The target was a thioredoxin domain-containing protein from Archaea, and the binder a 63-residue helical miniprotein. The site sets a mixed chemical problem. A helix offers a greasy patch of methionine, valine and leucine, but lysine, aspartate and arginine lie close by, so a binder must bury nonpolar surface without stranding charge. The flanking loops add aromatic rings and exposed backbone, which can hydrogen-bond to a suitable side chain. All structures and all effects on binding reported here were computed with a structure prediction model; none was measured.

Target sequence: MPEAYGGSIALHDLLRDRIVVLAFYPSPFGMMCGVELKHLKDMYDEFRSAGAEVVGLATNSVPVMSAWRERLDLPFPQLSDLDGAVSSAYGLLLGKEGYLGGRCNRAVVIVDRDGIIRYRWIASDVIQAEEPDYDEVLEACRNISAALTSSPSPADSTR

Starting binder sequence: DEDDEEFFIDMFKEQKERGKEALENGDYDKAKEIKKELKEFIKAKGKKLSKELLIKLYKILIL

Predicted structure:
């Protein structure tokens, strides 16, 4: 699986440790990308209580993603997928034409600790002011976490 | 709420500045799409916003 970075933070390390709400978006500093991330910020404590981390991802450089995180004062990482490899692996990399060429679509994906996609919302038109149902995203995190606490892992030798 | 309103106002002002910079750099497609996104935001979210906020946002949009 391809890698993305936010300073010293690597995507694979985050995915190994916890459920991740992975927010893909095309335009750091853009209006709707900011609205979405502000909403996720406002709900961050609820996501953390549900056992999830929140991670933003775009096809911009590390310095751009770092400046964007700072601009919004986000408590969660903003990762650089500069070569588009992660976005492509999720089927979210836009074509080369147009003002958003080489960018990723707006999407929210929940990945569990085994790397399995458990939830996916993808904007039908990247320019329109579409948003996922954030309560639905949170509930998906809660359901995954509840399943983990009631069904011990087969890899747990102390079971 | 008041925190959300300040965020929207600040973002609109920043988009206006990004649009001005795009025009100065000759990137007319970028400037046009920035303005289009602001119009789409108002269209999609305007019913949930106070009249006072909408007036402020429209003033930023048209200037």
């Amino acid at each position: 699986m391809p890698e993305a970075y936010g300073g010293s933070i690597a995507l694979h390390d985050l995915l190994r440790d916890r459920i991740v709400v992975l927010a893909f978006y095309p335009s750091p500093f853009g209006m709707m990308c900011g609205v979405e991330l502000k909403h996720l910020k406002d709900m961050y404590d609820e996501f953390r209580s549900a056992g999830a981390e929140v991670v933003g991802l775009a096809t911009n450089s590390v310095p751009v993603m770092s400046a964007w995180r700072e601009r919004l004062d986000l408590p969660f990482p903003q990762l650089s997928d500069l070569d588009g490899a992660v976005s492509s692996a999720y089927g979210l990399l836009l074509g080369k034409e147009g003002y958003l060429g080489g960018r990723c679509n707006r999407a929210v994906v929940i990945v569990d600790r085994d790397g399995i996609i458990r939830y996916r919302w993808i904007a039908s038109d990247v320019i329109q002011a579409e948003e996922p149902d954030y309560d639905e995203v949170l509930e998906a995190c809660r359901n995954i976490s509840a399943a983990l606490t009631s069904s011990p892992s087969p890899a747990d030798s102390t079971r | 709420d008041e925190d959300d309103e300040e965020f929207f106002i600040d973002m609109f002002k920043e988009q206006k500045e990004r649009g001005k910079e795009a025009l100065e750099n000759g990137d007319y497609d970028k400037a046009k799409e920035i303005k289009k996104e602001l119009k789409e935001f108002i269209k999609a979210k305007g019913k949930k916003l106070s009249k006072e906020l909408l007036i402020k946002l429209y003033k930023i949009l048209i200037l």

The binder met this site with two helices. Helix 1 carried Asp3, Asp4, Phe7, Met11, Phe12, Glu14, Gln15 and Arg18; helix 2 carried Glu33, Glu37, Leu38, Phe41 and Lys45. Each trial was made on the best design so far, the incumbent, and a substitution was kept only if it was predicted to improve on it.

## Trial 1: Phe41 to Ile

It seemed that the Phe41 to Ile variant would bind the target far less strongly than the incumbent, by prediction, and it was dropped. Phe41, on helix 2, had lain against target Met31 and Val35. The variant could not be placed with confidence, so its contacts are unknown. Ile is nonpolar too, so loss of the flat aromatic ring may be what mattered.

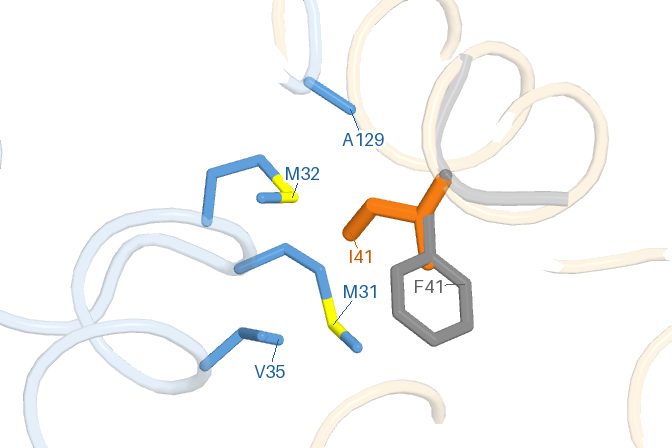
Close-up of Phe41 to Ile, laid onto the earlier design's pose, with the old side chain gray, the new one orange and target residues Met31, Met32, Val35 and Ala129 blue. These views use one predicted model apiece and draw its polar contacts as dashes; the text follows the consensus of the predictions, so the two can differ.

## Trial 2: Phe7 to Tyr

The binder bearing Phe7 to Tyr was predicted to engage the target much less tightly than the incumbent did, and the substitution was not kept. On helix 1, Phe7 had covered target Gly34, Val35, Lys38 and Leu72. No reliable pose was obtained for Tyr7. The added hydroxyl probably suited this largely nonpolar pocket poorly.

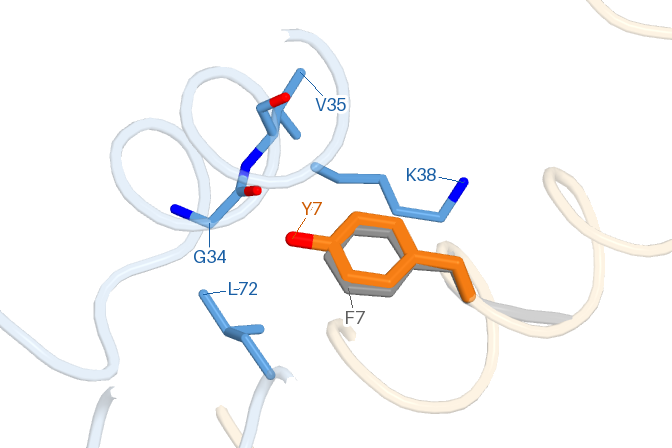
Close-up of Phe7 to Tyr, laid onto the earlier design's pose, with target residues Gly34, Val35, Lys38 and Leu72.

## Trial 3: Lys47 to Pro

With Lys47 to Pro applied to the binder, binding was predicted to go down sharply, and the incumbent stood. Lys47, on helix 2, had made no steady contact with the target, so no lost contact accounts for the result. Proline disrupts helices, and the likely harm was to the binder's own fold; the model gave no dependable pose to check this.

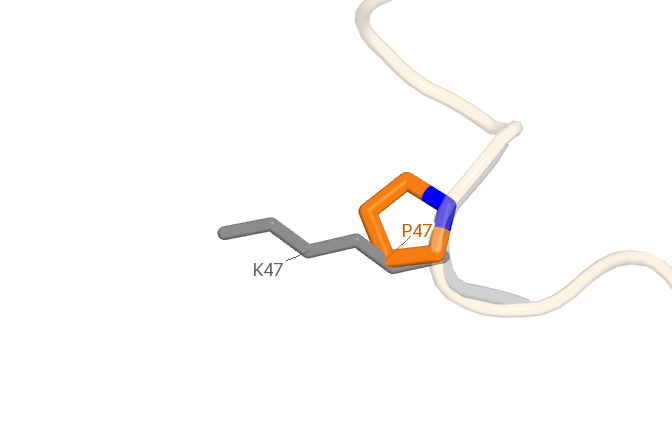
Close-up of Lys47 to Pro, laid onto the earlier design's pose, where no target residue is close enough to be drawn.

## Trial 4: Phe12 to Leu

Regarding the target, the Phe12 to Leu variant was predicted to be a much worse binder than the incumbent, which was retained. Phe12, on helix 1, had rested on target Met31. The position of Leu12 at the interface was left unresolved. Leu keeps the nonpolar character but is smaller and lacks the ring, which may have left Met31 less well covered.

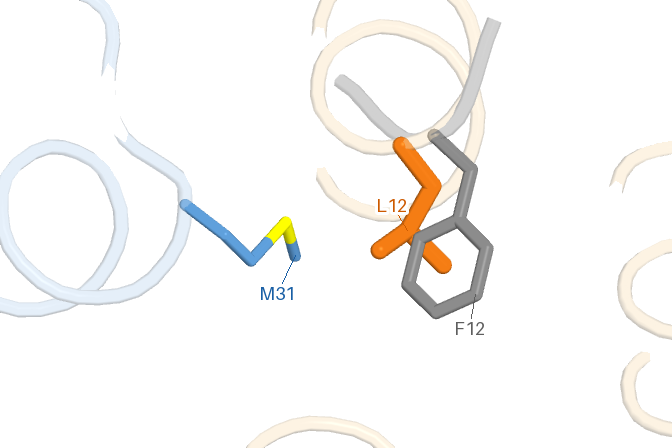
Close-up of Phe12 to Leu, laid onto the earlier design's pose, with target residue Met31.

## Trial 5: Phe41 to Tyr

The case of the Phe41 to Tyr variant was simple to state: it was predicted to bind the target far worse, and Phe41 remained. This second substitution at the position kept the ring that Ile had removed, yet again the pose was too uncertain to read. Next to target Met31 and Val35, both nonpolar, the extra hydroxyl was perhaps the burden.

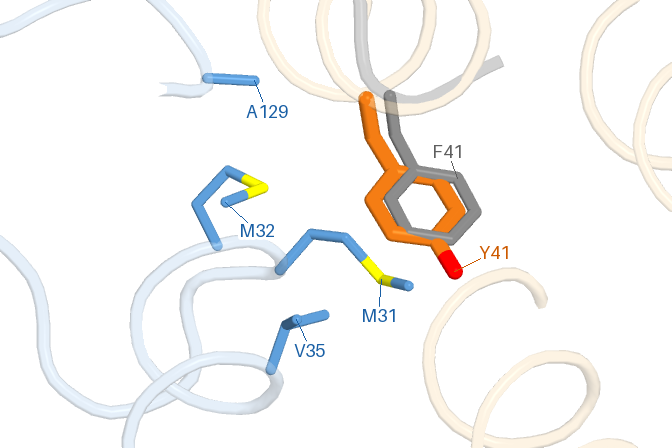
Close-up of Phe41 to Tyr, with target residues Met31, Met32, Val35 and Ala129.

## Trial 6: Phe7 to Asn

Versus the incumbent, Phe7 to Asn was predicted to bind far worse, and it was discarded. Asn is small and polar, whereas Phe7 had filled a space beside target Gly34, Val35, Lys38 and Leu72. The variant's own contacts could not be established. As with Tyr at this position, polarity seems the likeliest objection, here joined by lost bulk.

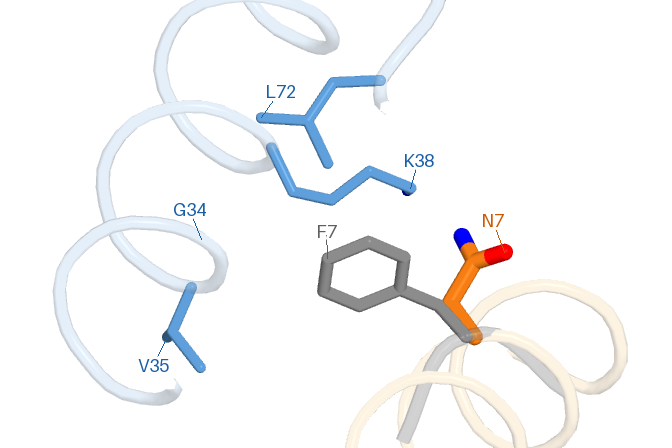
Close-up of Phe7 to Asn, laid onto the earlier design's pose, with target residues Gly34, Val35, Lys38 and Leu72.

## Trial 7: Glu37 to Asp

It seemed, from the prediction, that the Glu37 to Asp variant would bind the target far less strongly than the incumbent, so Glu37 stayed. On helix 2, the Glu37 side chain had hydrogen-bonded to the backbone of target Met32 and touched Met31 and Met32. Asp has the same charge but is shorter, and may not have reached; without a trustworthy pose this is only an inference.

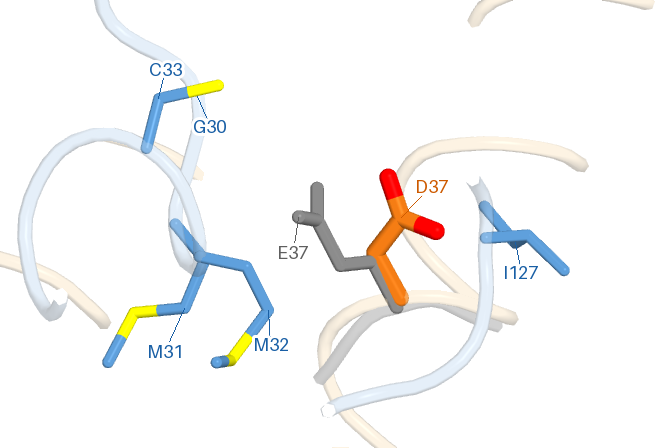
Close-up of Glu37 to Asp, laid onto the earlier design's pose, with target residues Gly30, Met31, Met32, Cys33 and Ile127.

## Trial 8: Asp3 to Val

The binder bearing Asp3 to Val was predicted to engage the target less tightly than the incumbent did, a plain loss, and it was rejected. Near the start of helix 1, Asp3 had formed a salt bridge with target Lys38. Val3 made no steady contact with the target. An uncharged side chain cannot pair with lysine, which probably explains the decline, although neighboring Asp4 also paired with Lys38 in the incumbent.

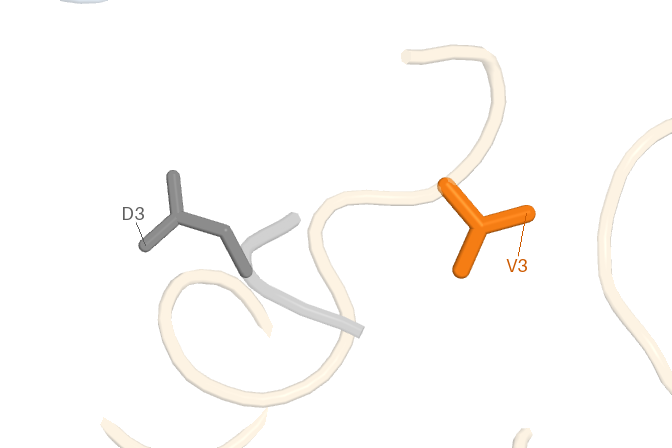
Close-up of Asp3 to Val, with the old binder laid onto the new pose and no target residue close enough to be drawn.

## Trial 9: Glu14 to Tyr

With Glu14 to Tyr applied to the binder, binding was predicted to stay about flat, and the incumbent was left unchanged. Glu14, on helix 1, had formed a salt bridge with target Arg71. Tyr14 instead lay against Phe29 and Arg71, while binder Asp10 took up a salt bridge with Arg71 and Glu37 hydrogen-bonded to the backbone of Met31. These new contacts may have offset the lost charge pair.

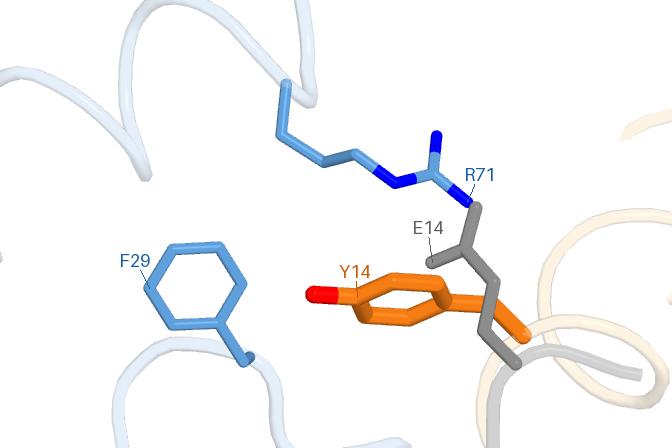
Close-up of Glu14 to Tyr, with target residues Phe29 and Arg71.

## Trial 10: Arg18 to Gln

Regarding the target, the Arg18 to Gln variant was predicted to be a far worse binder than the incumbent, and it was not adopted. Arg18, toward the end of helix 1, had lain over target Phe29. Gln is shorter and uncharged, so it may have covered that ring less well. The model did not settle where Gln18 would sit.

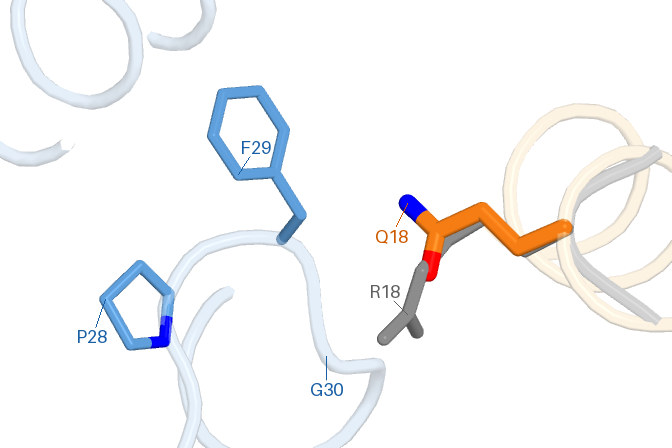
Close-up of Arg18 to Gln, laid onto the earlier design's pose, with target residues Pro28, Phe29 and Gly30.

## Trial 11: Gln15 to Met

For the Gln15 to Met variant, the prediction was that it would bind the target much worse, and Gln15 was retained. The Gln15 side chain, on helix 1, had hydrogen-bonded to the backbone of target Phe29 and touched Gly30 and Met31. Met is of similar size but cannot make such a hydrogen bond, a probable reason for the loss. Its actual placement was too doubtful to interpret.

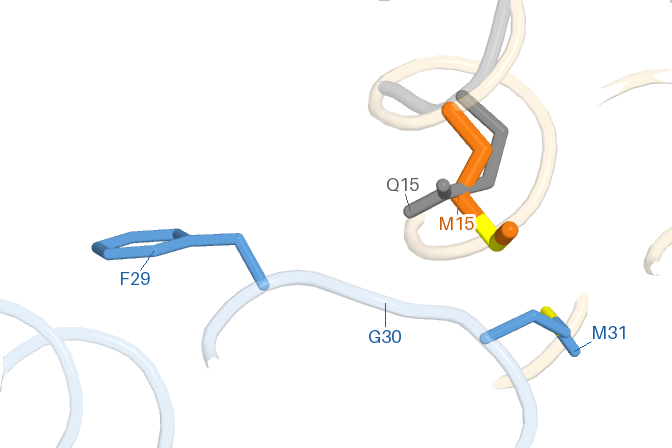
Close-up of Gln15 to Met, laid onto the earlier design's pose, with target residues Phe29, Gly30 and Met31.

## Trial 12: Gln15 to Arg

Versus the incumbent, Gln15 to Arg was predicted to bind far worse, and it went no further. Unlike Met, Arg can hydrogen-bond to backbone, so that ability alone was evidently not enough in the prediction. Its greater length and positive charge may have been out of place beside target Phe29, Gly30 and Met31. Again, no firm pose showed what Arg15 did.

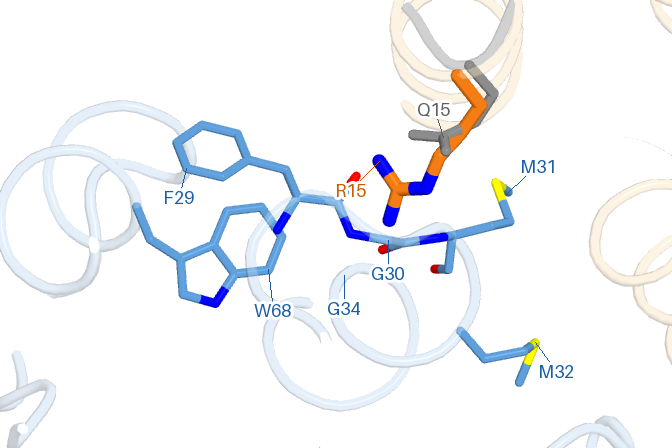
Close-up of Gln15 to Arg, laid onto the earlier design's pose, with target residues Phe29, Gly30, Met31, Met32, Gly34 and Trp68.

## Trial 13: Glu14 to Ser

It seemed that the Glu14 to Ser variant would bind the target far less strongly than the incumbent, as modelled, and Glu14 was kept. Ser has neither the charge that paired Glu14 with target Arg71 nor the size that let Tyr14 lie against Arg71 and Phe29. It was probably too small to replace either contact, though its pose remained unclear.

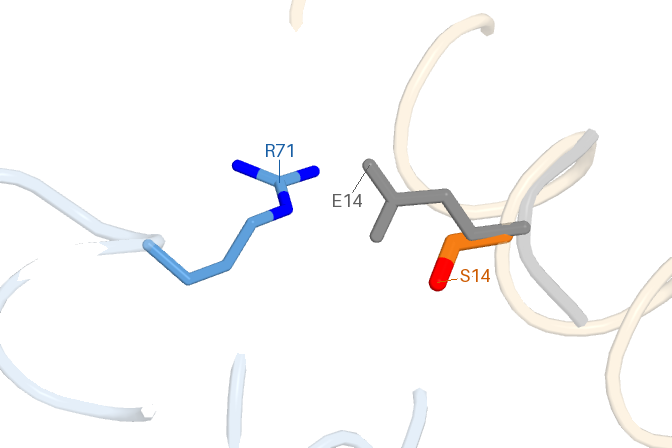
Close-up of Glu14 to Ser, laid onto the earlier design's pose, with target residue Arg71.

## Trial 14: Met11 to Trp

The binder bearing Met11 to Trp was predicted to engage the target less tightly than the incumbent did, by a plain margin, and it was set aside. Met11, on helix 1, had nestled against target Met31. Trp is nonpolar enough for such a neighbor but far bulkier, and may have been hard to accommodate. The uncertain pose leaves this open.

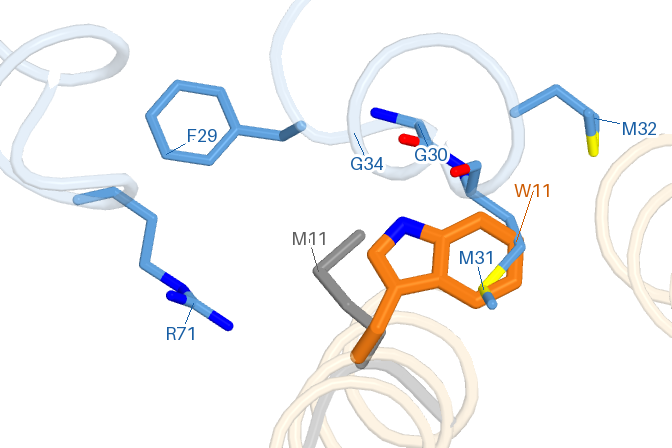
Close-up of Met11 to Trp, laid onto the earlier design's pose, with target residues Phe29, Gly30, Met31, Met32, Gly34 and Arg71.

## Trial 15: Arg18 to Met

With Arg18 to Met applied to the binder, binding was predicted to fall steeply, and Arg18 stayed in place. Met is long and flexible but uncharged, as Gln is uncharged. Since both substitutions failed in the predictions, the positive charge of Arg18 near the ring of target Phe29 may have mattered. No well-defined pose was available to test the idea.

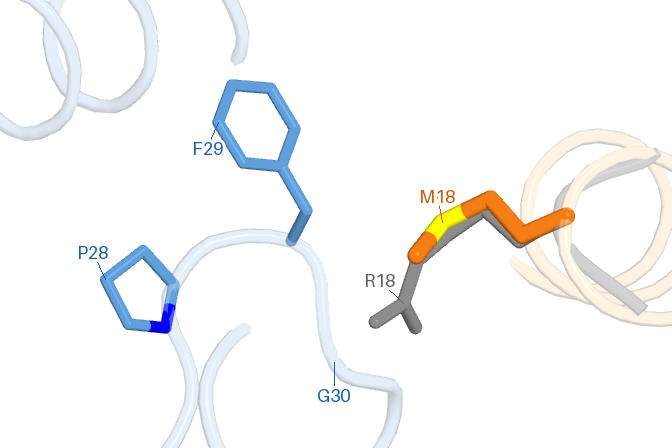
Close-up of Arg18 to Met, laid onto the earlier design's pose, with target residues Pro28, Phe29 and Gly30.

## Trial 16: Glu40 to Asn

Regarding the target, the Glu40 to Asn variant was predicted to be a better binder than the incumbent, and it became the new incumbent. Glu40, on helix 2, had made only marginal contact with target Ile127 and Ala129. The Asn40 side chain hydrogen-bonded to the backbone of Ile127 and touched Gln128. Lys45 also gained a hydrogen bond to the backbone of Ala129, while Phe41 lost its contact with Val35. The new polar contacts with the loop probably outweighed that loss.

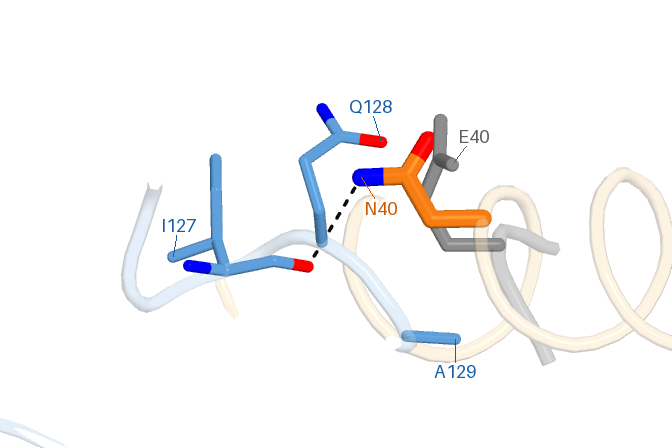
Close-up of Glu40 to Asn, with target residues Ile127, Gln128 and Ala129.

## Trial 17: Gln15 to Pro

Tested on the incumbent with Asn40, the Gln15 to Pro variant was predicted to bind the target far worse, and it was refused. Pro has no side-chain group to hydrogen-bond with the backbone of target Phe29, and it disfavors the helix in which it would sit. Either could have contributed; the model offered no secure pose to separate them.

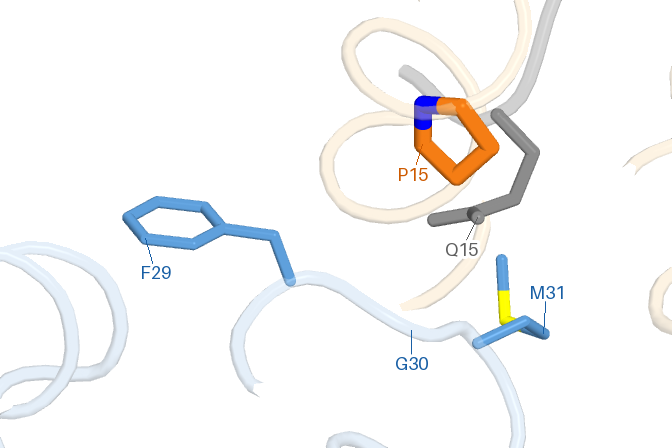
Close-up of Gln15 to Pro, with target residues Phe29, Gly30 and Met31.

## Trial 18: Glu33 to Phe

Versus the incumbent, Glu33 to Phe was predicted to bind far better, and it was carried forward alongside Asn40. Glu33, on helix 2, had touched only target Tyr99. Phe33 reached Tyr99, Leu100, Val126 and Ile127, a mostly nonpolar group that an aromatic side chain plausibly suits better than a charged one. Arg18 also gained hydrogen bonds to the Phe29 backbone and to Tyr99, and Glu37 a salt bridge with Arg106.

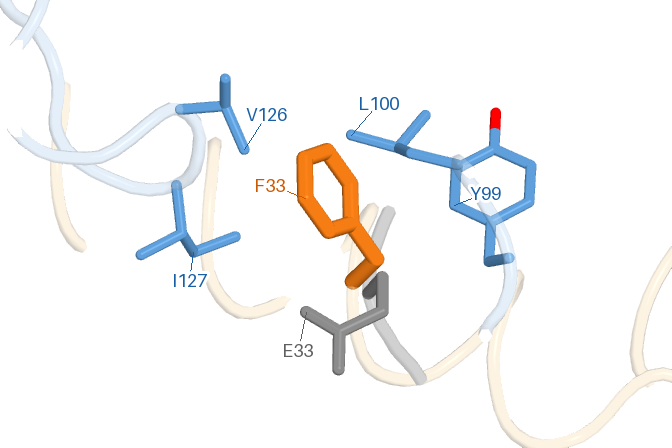
Close-up of Glu33 to Phe, with target residues Tyr99, Leu100, Val126 and Ile127.

## Trial 19: Lys30 to Met

It seemed, on the computed evidence, that the Lys30 to Met variant would bind the target less strongly than the incumbent, a plain loss, and Lys30 was kept. Lys30, on helix 2, had lain against target Tyr99. Met30 held no steady contact, and Arg18 lost its hydrogen bond to Tyr99. A positive charge beside the aromatic ring may have been favorable.

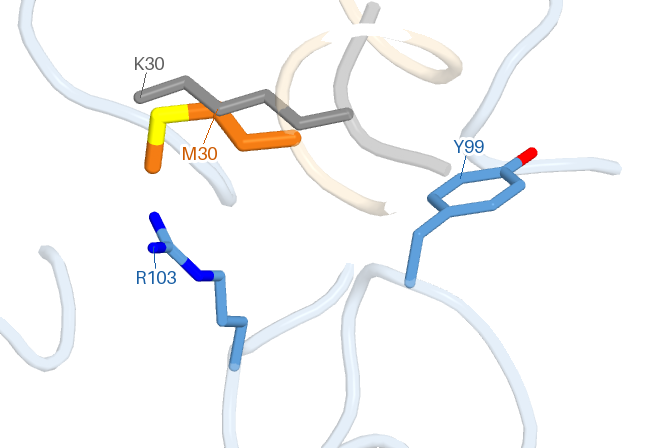
Close-up of Lys30 to Met, with target residues Tyr99 and Arg103.

## The resulting design

The overall best design was the incumbent from Trial 18, carrying Glu40 to Asn and Glu33 to Phe. It was predicted to bind far better than the starting design, with a confidently modelled interface.

Final binder sequence: DEDDEEFFIDMFKEQKERGKEALENGDYDKAKFIKKELKNFIKAKGKKLSKELLIKLYKILIL

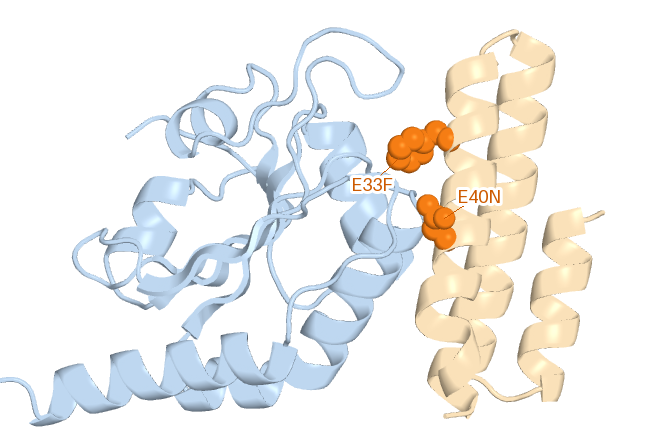
The whole final complex, with the target pale blue, the binder pale orange and the side chains that differ from the start, Asn40 and Phe33, as orange spheres.

## What this target wants from a binder

The predictions favored a nonpolar core on the target helix. Phe7 beside Gly34, Lys38 and Leu72, and Phe12 and Phe41 around Met31, were best left as Phe. Tyr failed at positions 7 and 41, and the smaller nonpolar residues tried at 12 and 41 failed too. Met11 was preferred to Trp.

Around that core, specific polar groups were favored. Gln15 suited the Phe29 backbone better than Met, Arg or Pro, and Glu37 suited the Met32 backbone better than the shorter Asp. Asp3 was favored opposite Lys38. Facing Arg71, position 14 accepted Glu or Tyr but not Ser, so charge was not essential there. Arg18 near Phe29 and Lys30 near Tyr99 were preferred to the uncharged residues tried.

The largest predicted gain came from an aromatic side chain at position 33, against Tyr99, Leu100, Val126 and Ile127; a smaller one came from Asn40 at the Ile127 backbone. The predictions advise against proline within the helices, polar groups at Phe7 and loss of the backbone-bonding side chains. Many of the failed variants lacked a confident pose, so the reasons given for them remain tentative.